The starting design was a 125-residue nanobody seated against a ProQ/FINO family protein from Arsenophonus, mainly through its CDR3 loop. All structures and binding changes described here came from computation, not from the lab.

Target sequence: LESPKPLKVGIGKDIRKMIAEKGLDIPNSQISTGLMAYTQTEAYQKSLVEFSSRFNLDGLVDGEVTDKQRERAKKKLDELQASK

Starting nanobody: DVQLVESGGGSVQAGGSLRLSCAASGKTISDFTMGWFRQAPGKEREGVAAGYSGSGSTYYADSVKGRFTVSLDNAENTVYLQMNSLKPEDTALYYCAALPFPLLLGDAEPLYAYWGQGTQVTVSS

In silico complex, binder last:
Amino acid sequence: LESPKPLKVGIGKDIRKMIAEKGLDIPNSQISTGLMAYTQTEAYQKSLVEFSSRFNLDGLVDGEVTDKQRERAKKKLDELQASK
Amino acid sequence: DVQLVESGGGSVQAGGSLRLSCAASGKTISDFTMGWFRQAPGKEREGVAAGYSGSGSTYYADSVKGRFTVSLDNAENTVYLQMNSLKPEDTALYYCAALPFPLLLGDAEPLYAYWGQGTQVTVSS
Repeated sequence: LESPKPLKVGIGKDIRKMIAEKGLDIPNSQISTGLMAYTQTEAYQKSLVEFSSRFNLDGLVDGEVTDKQRERAKKKLDELQASK
Repeated sequence: DVQLVESGGGSVQAGGSLRLSCAASGKTISDFTMGWFRQAPGKEREGVAAGYSGSGSTYYADSVKGRFTVSLDNAENTVYLQMNSLKPEDTALYYCAALPFPLLLGDAEPLYAYWGQGTQVTVSS
């Protein structure tokens, strides 16, 4: 899979709602842990630098990456790359 | 509440083909994004392909585009990975996994909630 795109702020709530609507028994903590792991990857941090928009579960634009958020992602990327 | 069982792995010579199957039970695959992942010895697990039957959308890693095809059969509740033109570097333990929402973004591996036990694919030169 090629690369991620920035996720809508608050997408965890949308994910939990969809899971409840589908009658699935997935703990909220598993969703939170999975989102934390996913959003801290180098690939995801690169997407925050590269894109101005955020995307919801339907793949539609829903929010934006602010300049402050982009600068934070740039610092994170520098740290990840410096450690090898 | 979802069980995934892979099958179809085996040994094949370079240039050959294999078709992996992933039988799902407990819930219908139409509610999930179904992904295939692989892990070669000494390497990190990587995403290979994914599909969501609701939209028909698919994703492929660059290393397998044009050679691998993911397909979903809602009637059999099974997802397939057709692997053609196999190379020694495709040797790996292949896993089926399920993501409980329609998200085909890039490297979404950490969000996959359900995993099979894996099926070995070995490609000899």

Numbering runs sequentially along each chain. In CDR3, P100, F101, P102 and Y114 covered the target's hydrophobic I15, M18, I19, I26 and L57. The binder's A108, P110 and L111 lay along the target helix spanning G34 to Y38, and its L105 touched target K5. In CDR1, K27 and F32 rested on target L24, and D31 formed a salt bridge with target K22.

The first round swapped D to S at position 31, L to Y at 105 and P to Q at 110, and the target was predicted to be held far more weakly. Serine could not keep the salt bridge, and glutamine replaced a rigid ring beside target A37 and Y38. No reliable pose emerged to separate these effects, and the start remained the running best.

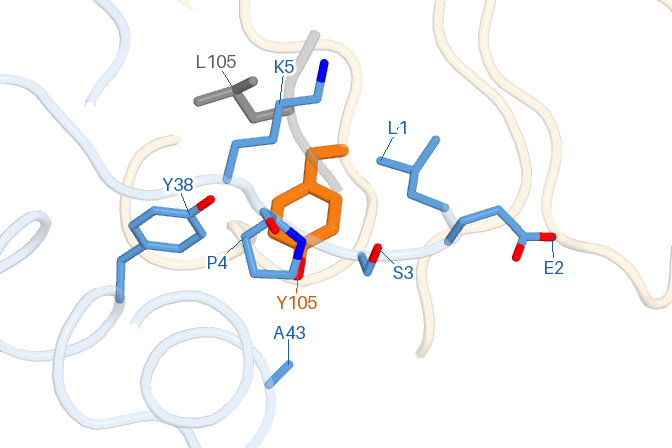
L to Y at 105, overlaid on the earlier pose near target L1 to K5 and Y38, with the old side chain gray, the new one orange and target residues blue. Throughout, dashed lines are the polar contacts of just the one model drawn; the text follows the consensus of the predictions, so the two can differ.

Where round two swapped F to L at 101, L to Y at 105 and A to F at 113, predicted affinity climbed sharply. A113 had only grazed the target, whereas phenylalanine packed against its I26, Q30 and I31, plausibly filling vacant, largely hydrophobic space. L101 kept target I15 but left L57, and Y105 moved from target K5 to L1. All three swaps were carried forward.

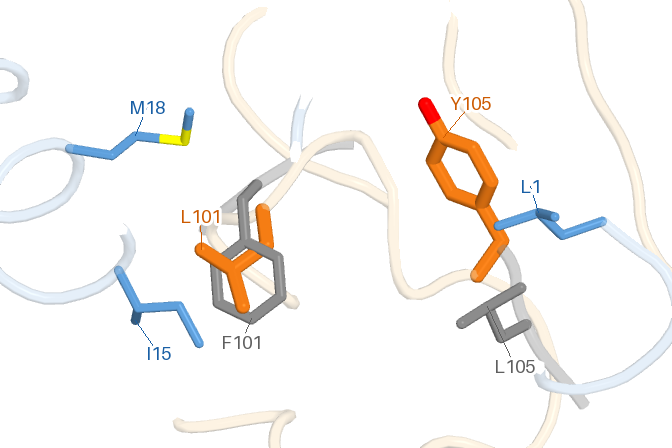
L to Y at 105 and F to L at 101 beside target L1, I15 and M18, with the old binder overlaid on the new pose.

Carrying D to H at 107 and A to P at 108, the binder of round three outperformed the running best in predicted binding. D107 had made no lasting contact, while histidine brushed target E2, so removing a negative charge near that glutamate may have helped. Proline stayed on target Y38 and may have stiffened the loop. Both swaps were kept.

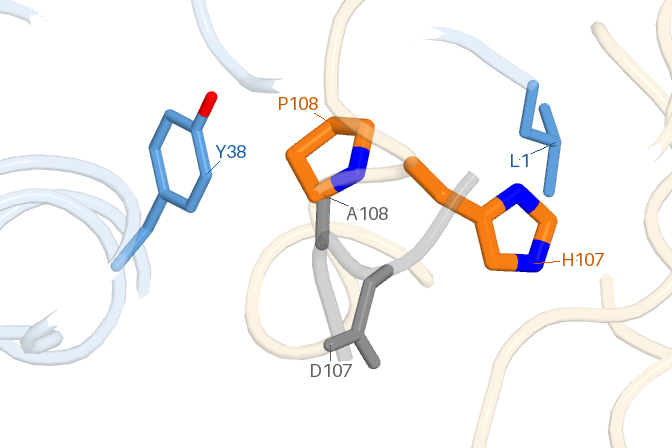
D to H at 107 and A to P at 108, with target L1 and Y38.

In round four, swapping G to R at 106, P to S at 108 and P to A at 110 severely compromised predicted affinity. Arginine reached target L1 and E2, and serine still touched Y38, but A110 lost target A37 and Y38, retaining only G34. Less coverage of the helix and a looser loop could explain the drop. The swaps were discarded.

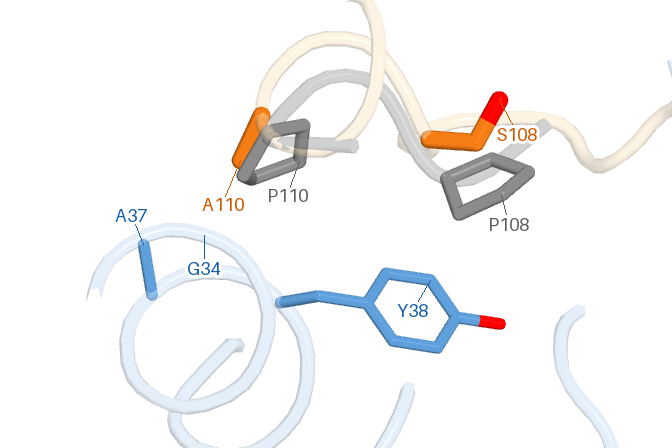
P to A at 110 and P to S at 108, with target G34, A37 and Y38.

With D to S at 31 and Y to A at 105, round five was expected to hold the target more tightly. By then D31 bonded to target K22 through its backbone, which serine did equally well. A105 kept target K5, added P4 and made a backbone hydrogen bond to Y38, perhaps because its small size let the loop approach. Both swaps stayed. With serine 31 and tyrosine 105 each having featured in an improvement, glutamine 110 became the likeliest culprit in round one.

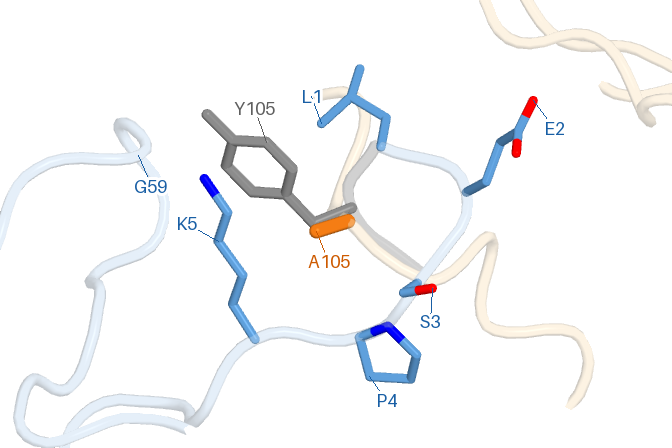
Y to A at 105, with target L1 to K5 and G59.

When round six swapped F to V at 32 and L to I at 103, predicted affinity fell steeply. The aromatic ring of F32 had lain on target L24, which valine may have been too short to reach. L103 had no stable contact, though isoleucine could have altered the loop's shape. The pose was uncertain, and neither swap was kept.

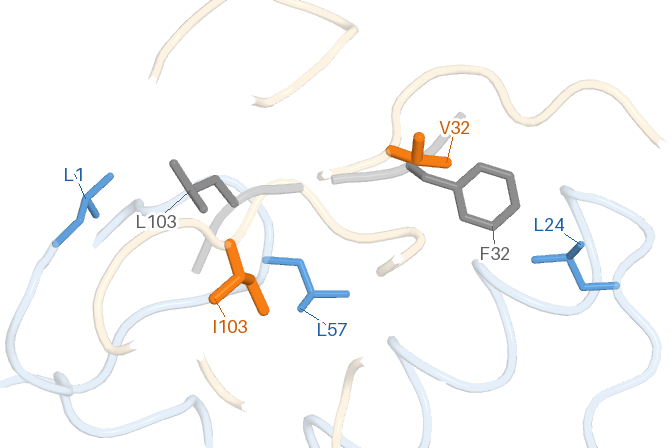
L to I at 103 and F to V at 32, overlaid on the earlier pose near target L1, L24 and L57.

The binder of round seven, with P to T at 102 and L to F at 111, fell far short of the running best in predicted binding. P102 had sat on target M18, and L111 on G34 and L35. Threonine brought polarity to a greasy contact, and phenylalanine may have crowded the helix, but no dependable pose confirmed either idea. Both were dropped.

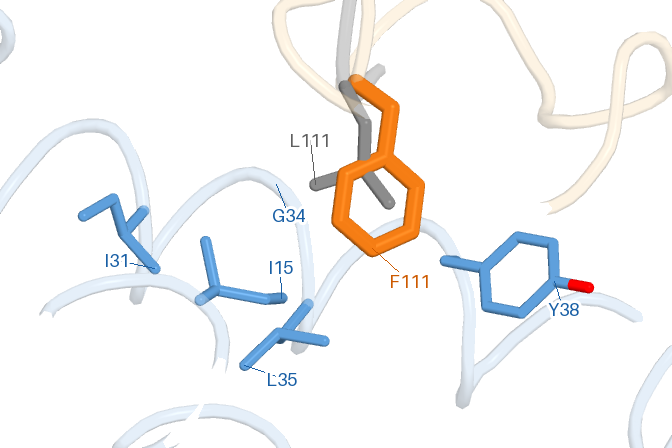
L to F at 111, with target I15, I31, G34, L35 and Y38.

In round eight, swapping S to T at 57, Y to Q at 59 and L to E at 104 boosted predicted affinity. In CDR2, Y59 had simply rested on target L1 and E2, whereas glutamine's amide could hydrogen-bond to both the side chain and backbone of E2. The binder's T57 stayed clear of the interface. E104 traded a faint touch on target L57 for contact with D58, a pairing of acids that does not itself explain a gain. Nearby, A105 gained packing and a backbone-to-backbone hydrogen bond with target L57. All three swaps were adopted.

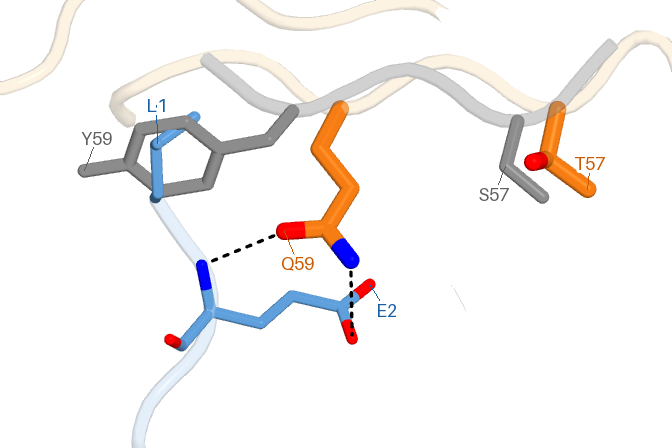
Y to Q at 59 and S to T at 57, with target L1 and E2.

Given Q to H at 59, E to Y at 104 and H to V at 107, round nine was predicted to grip the target much more weakly. H107 had by now been hydrogen-bonding to the backbone of target E2, but valine lost contact, and H59 gave up its own bond to that backbone. Y104 found target L7 and L57 while A105 left L57, so new packing apparently failed to repay the lost bonds. Nothing was kept.

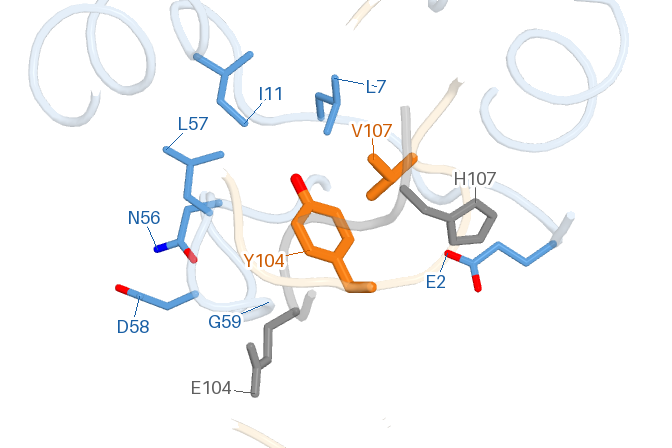
E to Y at 104 and H to V at 107, with target E2, L7 and N56 to G59.

Where round ten swapped Q to Y at 59, E to L at 104 and A to L at 105, modelled affinity declined. These returns to starting residues removed the hydrogen bonds from position 59 to target E2. L104 took up target L57, and L105 shifted to target K5 and Y38, surrendering the backbone pairing with L57. Polar anchoring seemed preferable to extra hydrophobic bulk here, and the running best stood.

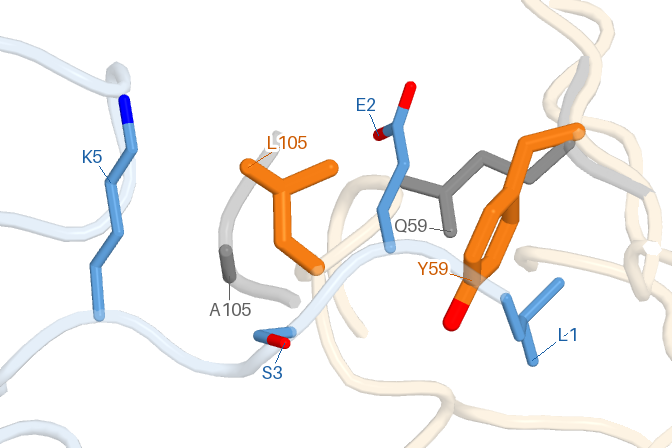
A to L at 105 and Q to Y at 59 near target L1, E2, S3 and K5, with the old binder overlaid on the new pose.

Bearing H to N at 107, P to Y at 108 and F to Y at 113, the binder of round eleven badly underperformed the running best in predicted binding. Asparagine only skimmed target L1, and both it and Q59 lacked the earlier bonds to the backbone of target E2. Y108 stayed on target Y38, but Y113 lost target I31, perhaps because a hydroxyl suited that nonpolar spot poorly. The swaps were set aside.

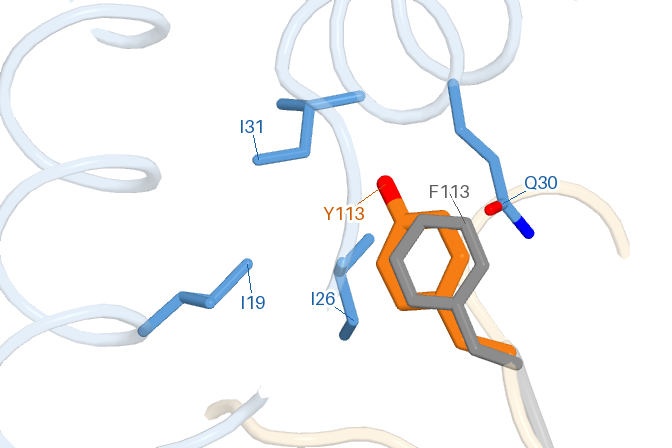
F to Y at 113, with target I19, I26, Q30 and I31.

In round twelve, swapping E to L at 104, P to A at 108 and F to A at 113 cut predicted affinity heavily. A113 reached only target I26, presumably leaving a gap by Q30 and I31. A108 kept target Y38, but L104 moved from target D58 to L7, and A105 again lost its pairing with target L57. None was retained.

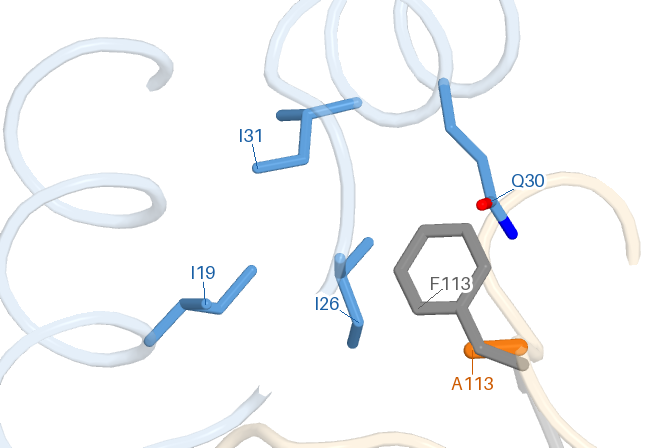
F to A at 113, with target I19, I26, Q30 and I31.

With K to G at 27, A to D at 105 and P to N at 110, round thirteen was expected to hold the target far less tightly. Glycine removed the side chain lying on target L24, aspartate put a charge where alanine had met target L57, and asparagine replaced the proline on the target helix. Without a trustworthy pose the cause stayed open, and the swaps were rejected.

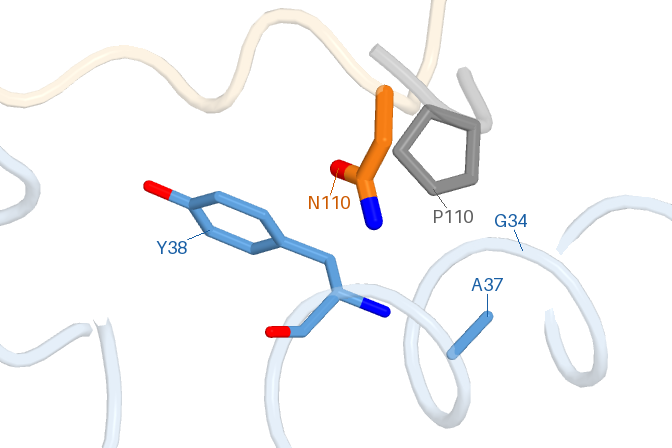
P to N at 110, overlaid on the earlier pose near target G34, A37 and Y38.

When round fourteen swapped F to H at 32, P to I at 108 and F to Y at 113, computed affinity plunged. More polar rings replaced the phenylalanines on target L24 and on I26, Q30 and I31, while the proline on target Y38 was lost. Poorer hydrophobic packing was plausible, though the pose was unresolved. The running best was unchanged.

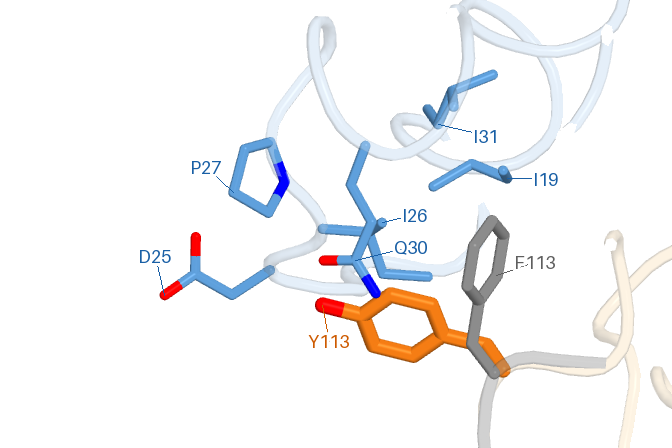
F to Y at 113, overlaid on the earlier pose near target I19, I26, Q30 and I31.

Round fifteen's binder, carrying S to W at 31, P to S at 110 and L to A at 111, trailed the running best by far in predicted binding. Tryptophan added bulk where a backbone bond to target K22 had sufficed, and the other swaps shrank the residues covering the target helix at G34. No convincing pose was found, and all were abandoned.

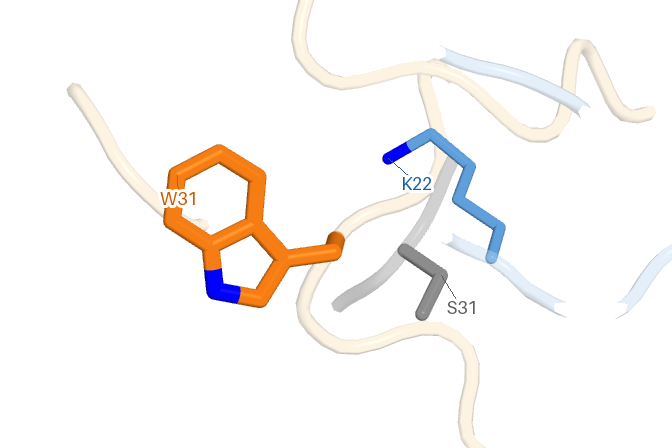
S to W at 31, overlaid on the earlier pose beside target K22.

In round sixteen, swapping F to L at 32, P to F at 100 and Y to H at 114 greatly reduced predicted affinity. The original residues had together covered target I19, L24 and I26, so a snug fit may have been disturbed, although the pose was too uncertain to tell. These swaps were also dropped.

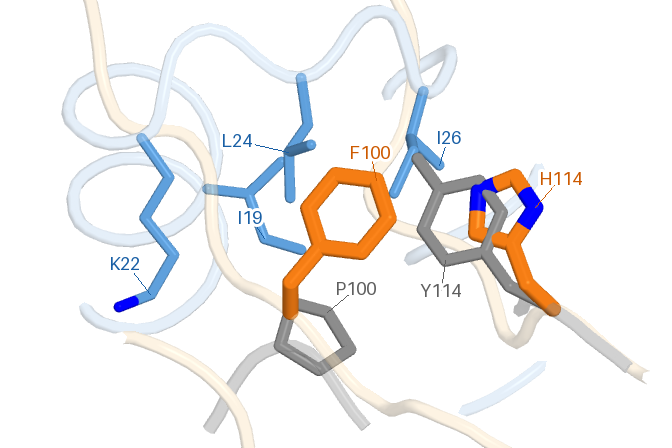
P to F at 100 and Y to H at 114, overlaid on the earlier pose near target I19, K22, L24 and I26.

The best design overall came from round eight. It was predicted to bind far better than the start, with a confidently modelled interface, and it carried S31, T57, Q59, L101, E104, A105, H107, P108 and F113.

Final nanobody: DVQLVESGGGSVQAGGSLRLSCAASGKTISSFTMGWFRQAPGKEREGVAAGYSGSGTTQYADSVKGRFTVSLDNAENTVYLQMNSLKPEDTALYYCAALPLPLEAGHPEPLYFYWGQGTQVTVSS

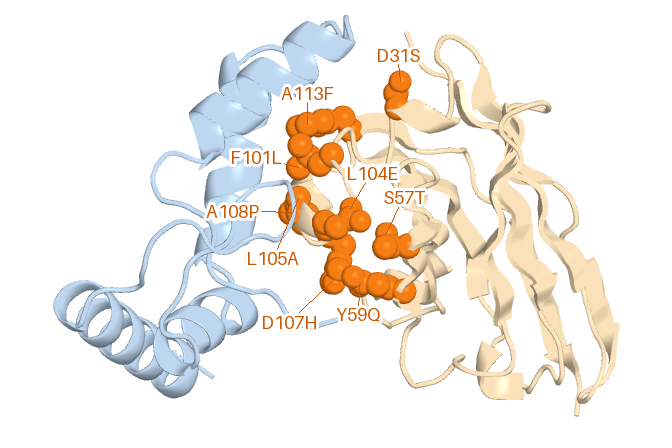
The final complex, with the target pale blue, the binder pale orange and the side chains that differ from the start as orange spheres.

Since swaps always came in groups, preferences at single positions remain inferences. The predictions favored close nonpolar coverage of the target's hydrophobic face: binder F113 on target I26, Q30 and I31, binder F32 on target L24, and binder P100, L101, P102 and Y114 across target I15, M18, I19, I26 and L57. Along the target helix from G34 to Y38, they favored prolines at 108 and 110, with leucine at 111. At the edge, they favored hydrogen-bonding Q59 and H107 against target E2, and a small alanine at 105 whose backbone could pair with target L57, alongside glutamate at 104. Serine sufficed at 31, without a salt bridge. They argued against replacing the CDR3 prolines, shrinking either phenylalanine or making it more polar, and trading the edge hydrogen bonds for hydrophobic bulk.